# Side-chain swaps in a minibinder against a HicB-like antitoxin

The chemical problem at this site is how to cover hydrophobic side chains that sit among carboxylates. On the target, a HicB-like antitoxin domain-containing protein from Eubacteriales, a helix presents methionine, tyrosine and tryptophan, with aspartates and glutamates scattered along it and over the nearby strands and loops. A binder has to bury nonpolar surface without stranding those charges away from water.

Target sequence: MPITYPACFFKEENGYSVIFSDLNDLSTCDETFKGAMQMATDCLAGYLYWAKWDGEDIPLPSKQEKIDPDAIAKRIGFEPGPSLIIPITVDVDDYANIYFKSQLNQ

Starting 81-residue minibinder: MNREERKRLISRALVYLYRKFGLKLTPEELREFLNSPELLAKEEVSPEEIAEVMERILTEVARKKGLDPEEVIREMRKVIQ

Computed backbone of the complex, before any changes:
């Protein structure tokens, strides 16, 4: 079943930083926007996979309008700058079959 | 593993450590892992090469965060392997 969390993308000098404020500022980055989208998807999938594996509670996603990029930047020590809120959707079972089974099958 | 594959593997390991130990990274620390000059110099790297680089970075970073580096590294290697 797919799950969606809003992610805040900050444009930096040499790339993008991605923050999931609902997941205690879980973060990733990449030099390109397309790469940052891929890293965000993979990062969220991994978070949800291991949370499900551990049986731990997962914070509910916020509505996009409640995400405050300036507050996030201040909290993580970023200079204010251009930002974009993008909903990231993952199906954890699809990711587990492709990425984590490959690692475990090592 | 090419650059995209290694970044995803590193990210998965870091997410696991975040959940297990509360290992929160600053943007600079995250870039140390994902854009390590040692790995960037190679077009292809093995999972063991990735684990070795992460171990060196984690030795300093885990200690700075008040975590036991040996325990953190042991858990990281479960994911990279």
């Amino acid at each position: 079943m797919p799950i969606t969390y809003p992610a805040c993308f900050f444009k930096e000098e040499n790339g993008y930083s991605v923050i999931f404020s609902d997941l205690n500022d879980l973060s990733t980055c990449d030099e390109t926007f397309k790469g940052a989208m891929q890293m965000a998807t993979d990062c969220l999938a991994g978070y949800l996979y291991w949370a499900k594996w551990d049986g731990e509670d997962i914070p509910l996603p916020s509505k996009q309008e409640k995400i405050d990029p300036d507050a996030i930047a201040k909290r993580i020590g970023f200079e204010p700058g251009p930002s974009l809120i993008i909903p990231i959707t993952v199906d954890v079972d699809d990711y587990a079959n492709i990425y984590f089974k490959s690692q475990l099958n090592q | 593993m090419n650059r995209e594959e290694r970044k995803r593997l590193i990210s998965r390991a870091l997410v696991y450590l975040y959940r297990k130990f509360g290992l929160k990274l600053t943007p600079e620390e995250l870039r140390e892992f994902l854009n390590s000059p040692e790995l960037l110099a190679k077009e292809e790297v093995s999972p063991e090469e990735i684990a070795e680089v992460m171990e060196r970075i984690l030795t300093e970073v885990a200690r700075k965060k008040g975590l036991d580096p040996e325990e953190v590294i042991r858990e990281m290697r479960k994911v990279i392997q």

Nothing here is measured in a lab: every structure and every outcome is a computed prediction.

At the start, the binder's first helix lies along the target helix bearing M39, Y47 and W50. Its second helix crosses the target strand around S27 to D30. Each step applies script-chosen swaps to the current lead, meaning the best design so far.

## Step 1: R8G+Y16W

The binder bearing R8G+Y16W is predicted to underperform the starting design. Both positions are in the first helix. Binder R8 rests against target D42 and hydrogen bonds to target Y99, whereas glycine only grazes D42. Tryptophan at 16 sits against target W50, as the tyrosine does.

The lost arginine contacts and glycine's poor helix propensity are plausible costs, but with both swaps made together, neither can be singled out.

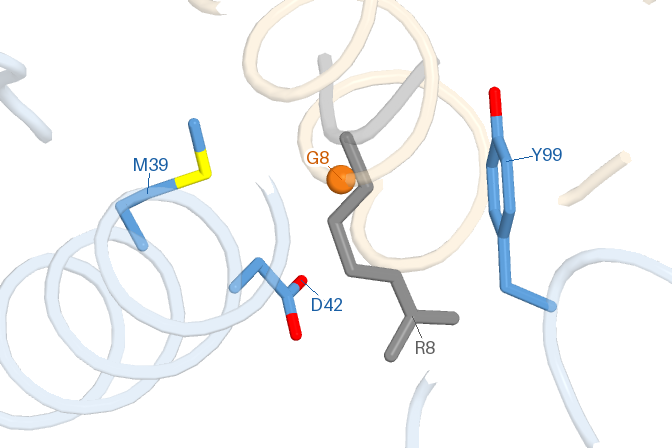
R8G near target M39, D42 and Y99, with the old side chain in gray, the new one in orange and target residues in blue. Only one of the repeated predictions is pictured each time, with dashes for its possible hydrogen bonds; a bond that most other predictions lack is treated as absent in the text.

## Step 2: K24E

With K24E, the binder is predicted to bind less tightly. Binder K24, in the loop between the first two helices, hydrogen bonds to target N24, while glutamate finds no lasting partner. The neighbouring target residue is D25, so the charge reversal probably adds repulsion to the loss of that bond.

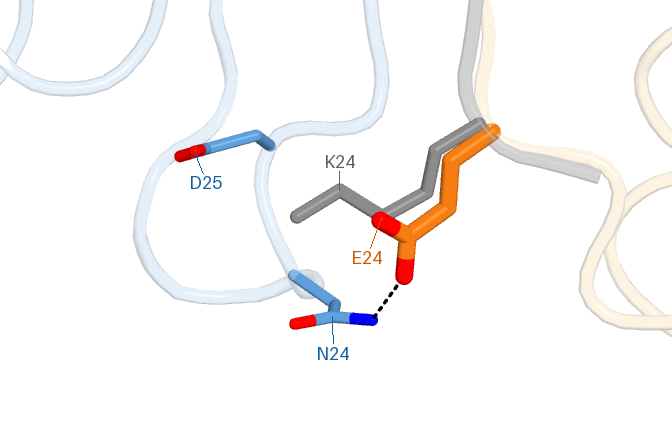
K24E with target N24 and D25.

## Step 3: L30Y

Versus the current lead, the L30Y variant is probably the weaker binder. Leucine and tyrosine at this second-helix position both lie on target S27, T28 and C29, so the contacts don't explain the drop. A rigid ring may simply fit this strand less comfortably.

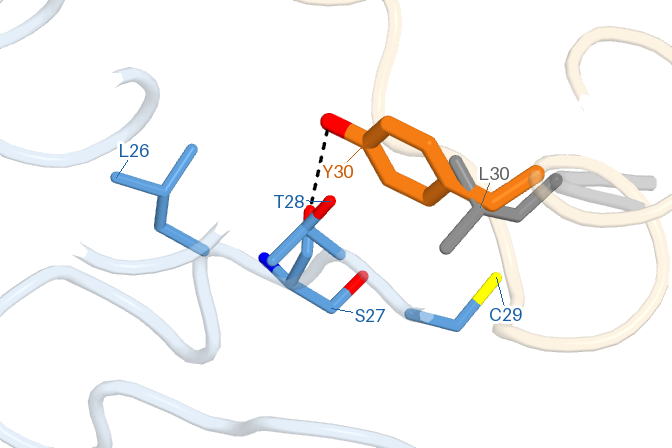
L30Y beside target L26, S27, T28 and C29.

## Step 4: I80V

The I80V variant is predicted to be about as good a binder as the current lead. Binder I80, in the last helix, has no persistent target contact, and valine just brushes target Q103 and Q106. Elsewhere, hydrogen bonds appear from binder R31 to target S17 and from binder N35 to target E31, with no evident benefit. The swap is not kept.

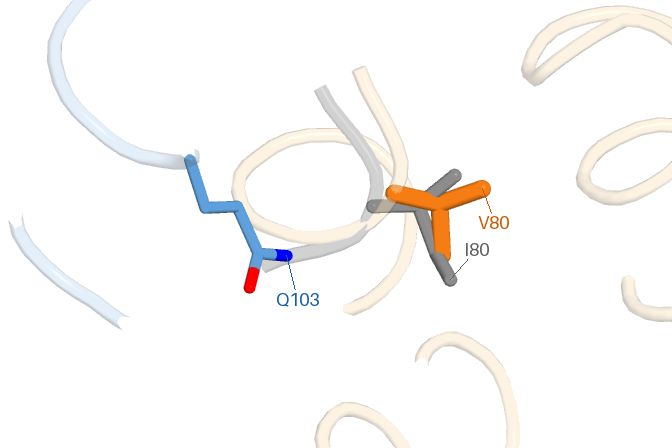
I80V near target Q103.

## Step 5: Y16R

The binder bearing Y16R is predicted to outperform the current lead, and takes its place. Like the tyrosine, binder R16 lies against target W50, but it also forms a salt bridge with target D54. New hydrogen bonds also link binder K24 to the backbone of target N24, and binder N35 to target E31.

W50 and D54 are one helical turn apart. Arginine likely suits the pair because it can lie along an indole ring and still deliver a positive charge to the carboxylate beyond.

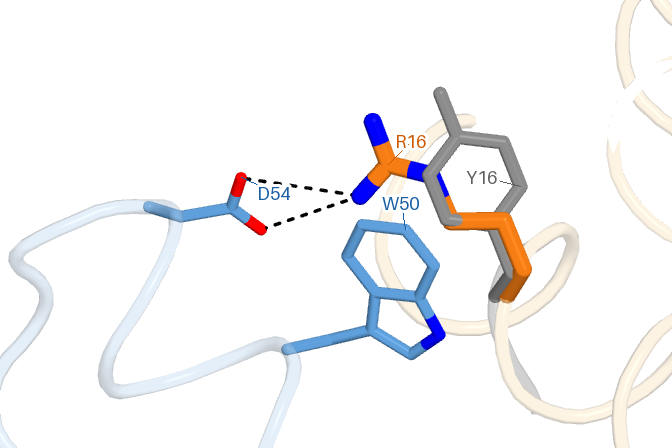
Y16R with target W50 and D54.

## Step 6: R31H

With R31H, the binder is predicted to bind far less tightly. Binder R31, in the second helix, touches target C29 and forms a salt bridge with target E12. Histidine, shorter and mostly uncharged, keeps only the C29 contact.

The missing bridge is the visible change, but a single substitution cannot separate the cost of losing arginine from the cost of introducing histidine.

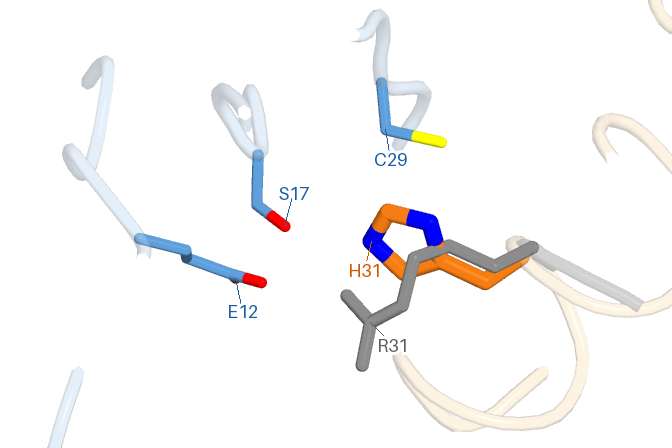
R31H with target E12, S17 and C29.

## Step 7: E4I

Versus the current lead, the E4I variant is probably the weaker binder. Both side chains only skim target Q38, so the contacts offer no explanation. One possibility is that β-branched isoleucine serves the start of the binder's first helix less well than glutamate, which is often favourable there.

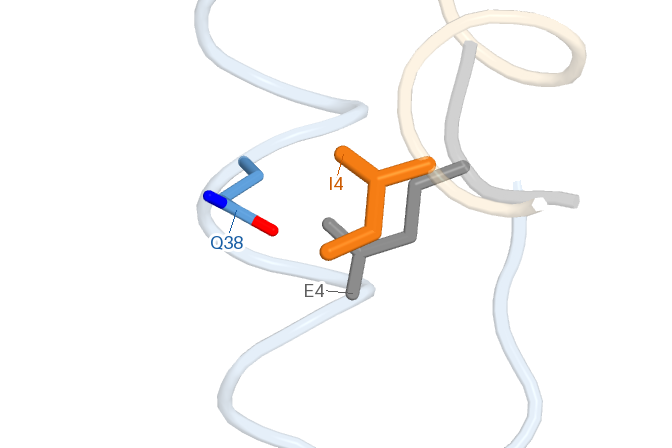
E4I near target Q38.

## Step 8: K7N

The K7N variant is predicted to be a much worse binder than the current lead. From the first helix, binder K7 lies against target M39 and forms salt bridges with target D30 and E31. Asparagine keeps the M39 contact but loses the bridges. Binder N35 also loses its hydrogen bond to target E31, and although binder R3 picks up that glutamate, it does not make up the difference.

Lysine seems well matched here, with methylenes for the methionine and a charged tip for the acids.

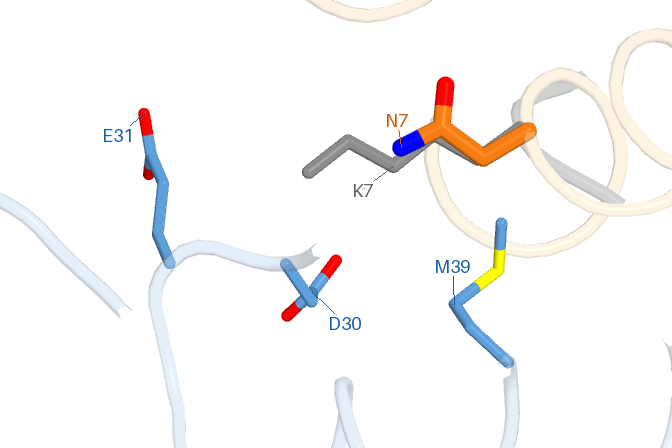
K7N with target D30, E31 and M39.

## Step 9: Q81H

The binder bearing Q81H is predicted to perform like the current lead. The binder's terminal glutamine has only a glancing contact with target Q103, and histidine has no consistent one. The hydrogen bond from binder K24 to the backbone of target N24 also disappears, at no apparent cost. The chain end seems to contribute little, and Q81 stays.

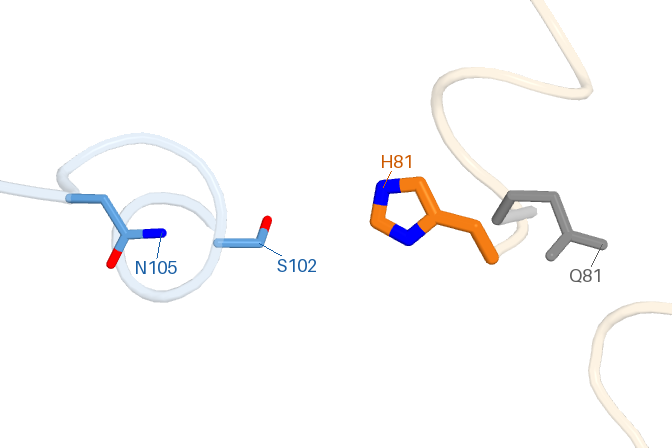
Q81H near target S102 and N105.

## Step 10: K7E

With K7E, the binder is predicted to bind much less tightly. The model cannot place this variant reliably, so there are no new contacts to interpret. In the current lead's arrangement, glutamate would face target D30 and E31, presumably turning lysine's attraction into repulsion.

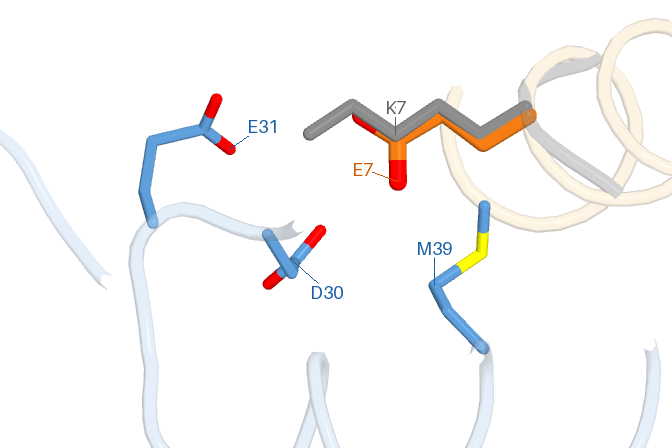
K7E laid onto the earlier design's pose, with target D30, E31 and M39.

## Step 11: K7L

Versus the current lead, the K7L variant is probably a far weaker binder. Again, no trustworthy binding arrangement emerges. Leucine could in principle cover target M39, but it offers nothing to target D30 or E31. Polar, acidic and hydrophobic replacements all fare badly, which points to lysine's positive charge and reach as the important features.

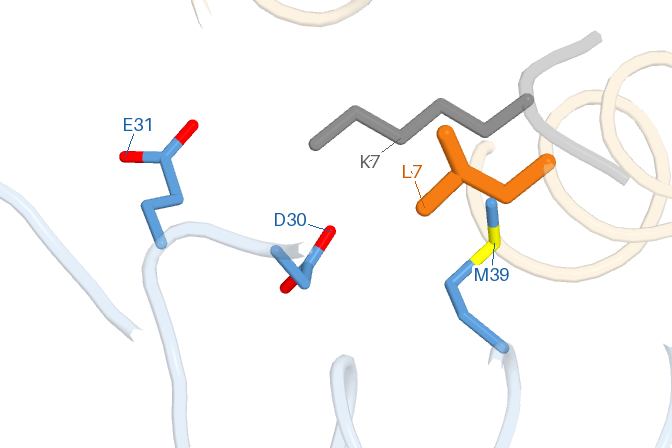
K7L with target D30, E31 and M39.

## Step 12: K24M

The K24M variant is predicted to be a worse binder than the current lead. Binder K24 hydrogen bonds to the backbone of target N24, whereas methionine makes only a faint contact with that residue. Binder Y18 also loses a hydrogen bond to N24.

Methionine has roughly lysine's length without its amine. Taken with K24E, this suggests that the loop position benefits from a positively charged donor, and that merely avoiding an acid is not enough.

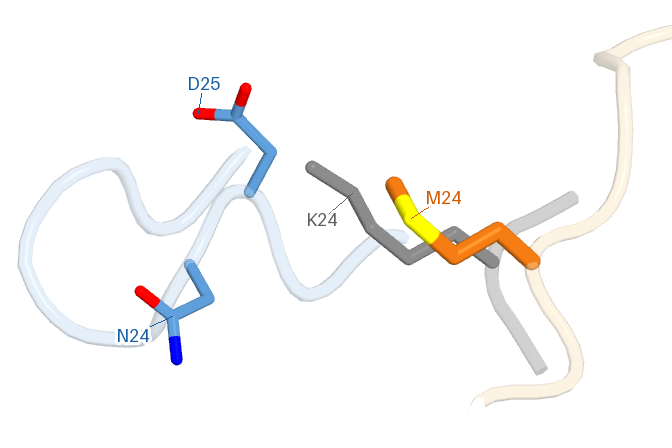
K24M with target N24 and D25.

## Step 13: Y18H

The binder bearing Y18H is predicted to outperform the current lead, and is carried forward. In the first helix, binder Y18 hydrogen bonds to target N24 and to the backbone of L23 and N24, while resting on L26 and Y47. Histidine keeps the N24 backbone bond and nestles against N24, L26 and Y47.

Nearby, binder V15 gains contact with target L26, and binder K24 trades its backbone hydrogen bond for packing against target N24 and D25. The smaller ring may let this region settle closer while still satisfying the target's backbone.

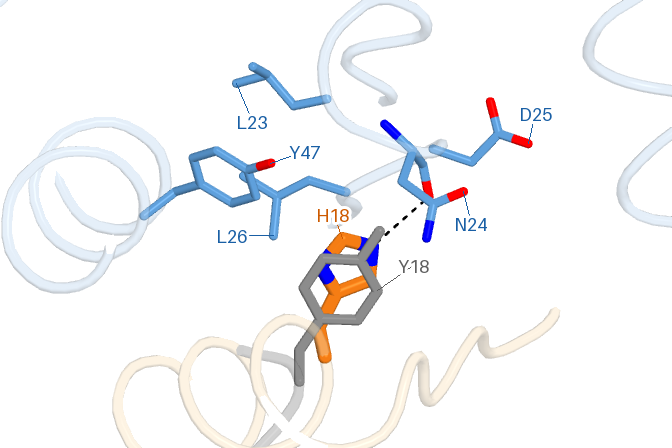
Y18H with target L23, N24, D25, L26 and Y47.

## Step 14: L34Y+N35F

With L34Y+N35F, the binder is predicted to bind more tightly, and the variant becomes the current lead. Both positions are in the second helix. Binder L34 touches target M39, and tyrosine extends that coverage to C29. Binder N35 hydrogen bonds to target E31, whereas phenylalanine lies across D30 and E31. Binder P27 also gains contact with target E12.

Some polar links go: the salt bridges from binder K7 to target E31 and from binder R12 to target D42, and a hydrogen bond from binder R31 to the backbone of target Y16. Broader packing probably outweighs these losses, though the credit belongs to the pair.

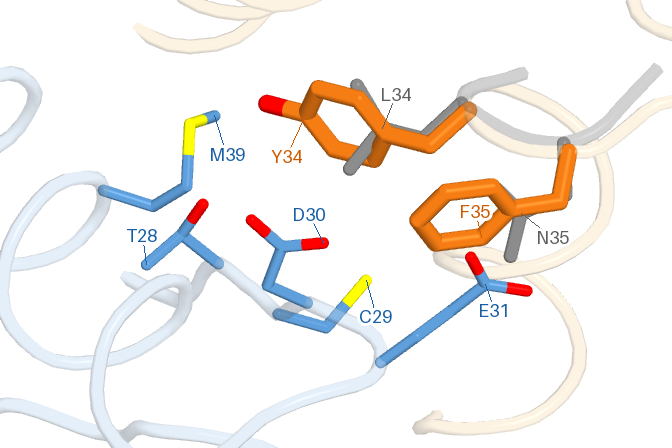
L34Y+N35F with target T28, C29, D30, E31 and M39.

## Step 15: R31E

Versus the current lead, the R31E variant is probably an equally good binder. The salt bridge from binder R31 to target E12 disappears, and the glutamate has no stable target contact. The swap is not kept.

Set beside R31H, this shows that the bridge is dispensable in this design. The intervening swaps may have reduced reliance on it, or histidine may have posed a problem of its own.

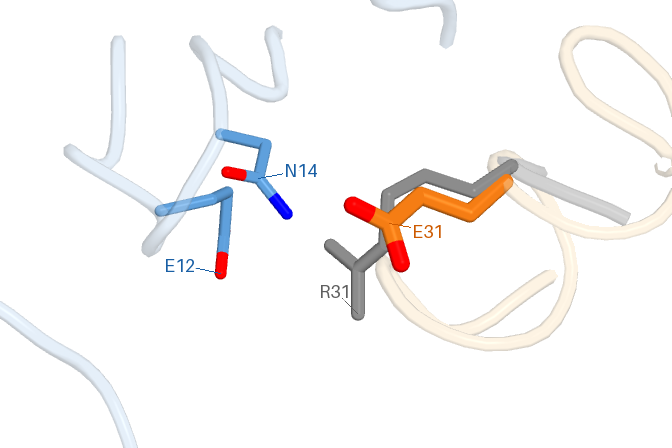
R31E near target E12 and N14.

## Step 16: R31E+I80V

The R31E+I80V variant is predicted to be as good a binder as the current lead. This time the binder's new glutamate sits close to target E12, replacing a salt bridge with like charges, yet no clear penalty follows. Perhaps water screens them. Neither residue at binder position 80 stays in touch with the target. The result agrees with both single swaps, and neither is adopted.

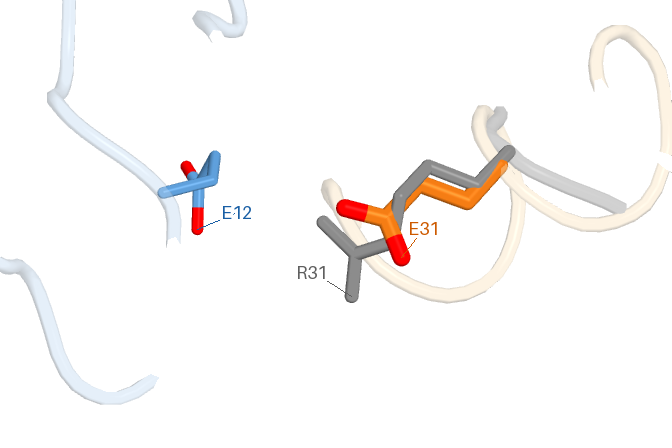
R31E with target E12.

## Step 17: V15S+Y34E

The binder bearing V15S+Y34E is predicted to underperform the current lead. Binder V15 sits against C43, G46 and Y47 on the target helix, while serine only grazes L26 and C43. Glutamate at 34 keeps target C29 but gives up M39.

Binder R16 also loses target W50 and D54, and binder H18 loses a hydrogen bond to the backbone of target L23. A hydrogen bond from binder S11 to target T28 and the restored bridge from binder R12 to target D42 do not compensate. Both swaps remove nonpolar surface, a likely cause, but their shares cannot be separated.

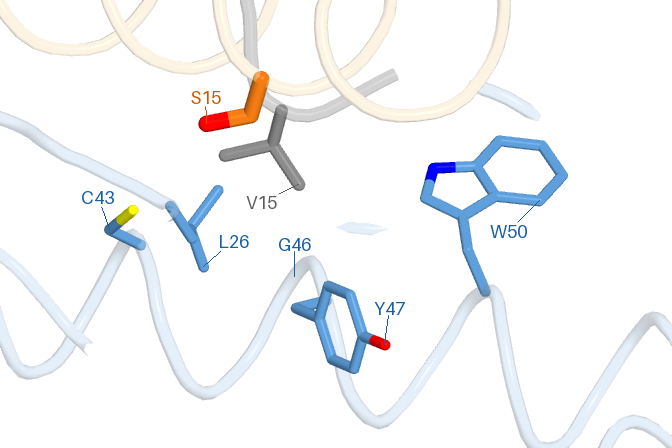
V15S with target L26, C43, G46, Y47 and W50.

## Step 18: K7Q+R8Q

With K7Q+R8Q, the binder is predicted to bind far less tightly, and it docks differently. In the current lead, binder K7 engages target D30 and M39, while binder R8 lightly touches target D42 and I98. In the variant, Q7 hydrogen bonds to target N24 and Y47, and Q8 rests on N24.

These new bonds belong to a displaced binder, so they are no sign of progress. The result fits the earlier K7 swaps, although R8Q may contribute.

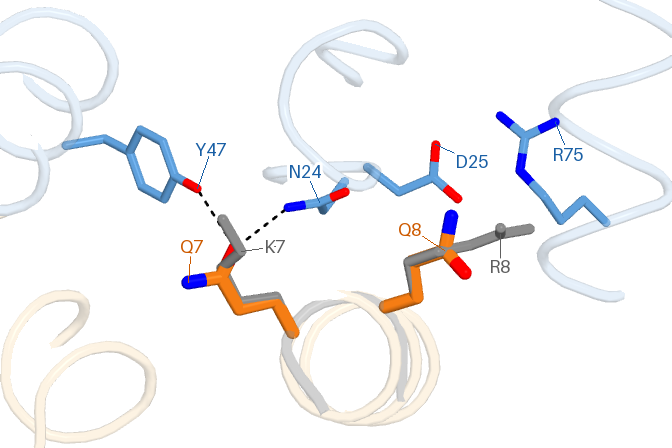
K7Q+R8Q with the old binder laid onto the new pose, showing target N24, D25, Y47 and R75.

## Step 19: A13I

Versus the current lead, the A13I variant is probably an equally good binder. Neither side chain at this first-helix position makes sustained contact with the target. Elsewhere, binder Y34 gains a hydrogen bond to target T28, and binder R31 loses its bridge to target E12. The extra bulk seems to buy nothing, and A13 stays.

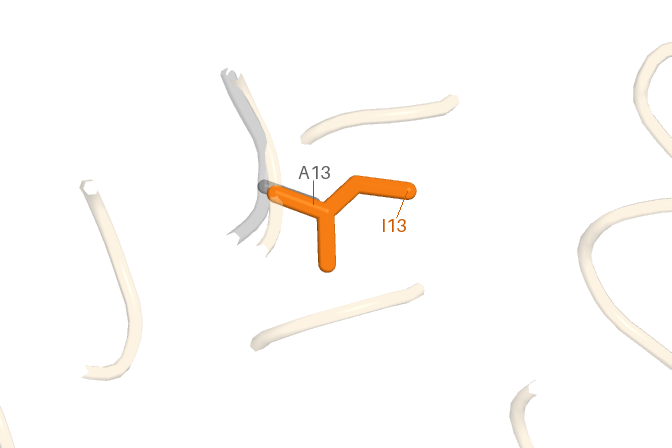
A13I, with no target residue close enough to be drawn.

## The final design

The best design overall comes from step 14 and carries Y16R+Y18H+L34Y+N35F. It is predicted to bind far better than the starting design, with a confidently modelled interface.

Final sequence: MNREERKRLISRALVRLHRKFGLKLTPEELREFYFSPELLAKEEVSPEEIAEVMERILTEVARKKGLDPEEVIREMRKVIQ

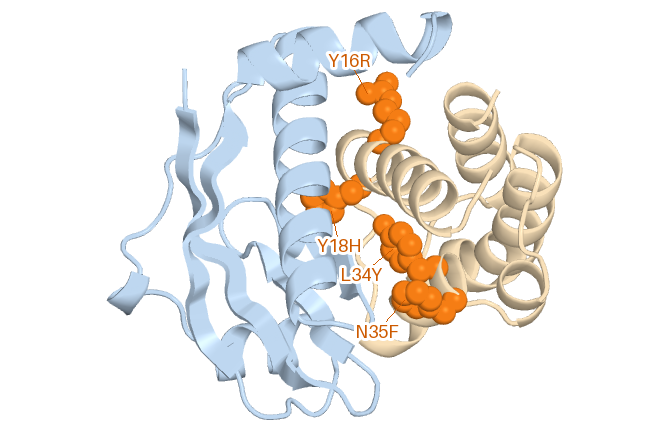
The whole final complex, with the target in pale blue, the binder in pale orange and the side chains that differ from the start as orange spheres.

## What this target wants from a binder

The predictions favor side chains that combine packing with a well-placed polar tip. The clearest case is lysine at binder position 7, covering target M39 and pairing with D30. Arginine at 16 does a similar job on target W50 and D54. Binder R19, never varied, lies over Y47, W50 and A51 and reaches D54 and E56.

At the target's L23 to L26 segment, the predictions favor histidine at binder position 18, which hydrogen bonds to the backbone, and lysine at 24, beside N24 and D25. For packing, they favor leucine over tyrosine at 30, against the target strand. They also support valine at 15 against the target helix, and tyrosine and phenylalanine at 34 and 35 over C29 to E31 and M39, though that evidence comes only from paired swaps.

Binder positions 13, 80 and 81 tolerate the swaps tried, and 31 accepts glutamate once the other improvements are in place. The predictions argue most strongly against removing the positive charge at 7, and against histidine at 31 in the one design where it is tested. They also disfavor an acidic or nonpolar residue at 24, isoleucine at 4, glycine at 8 combined with tryptophan at 16, and making 15 and 34 small or acidic together.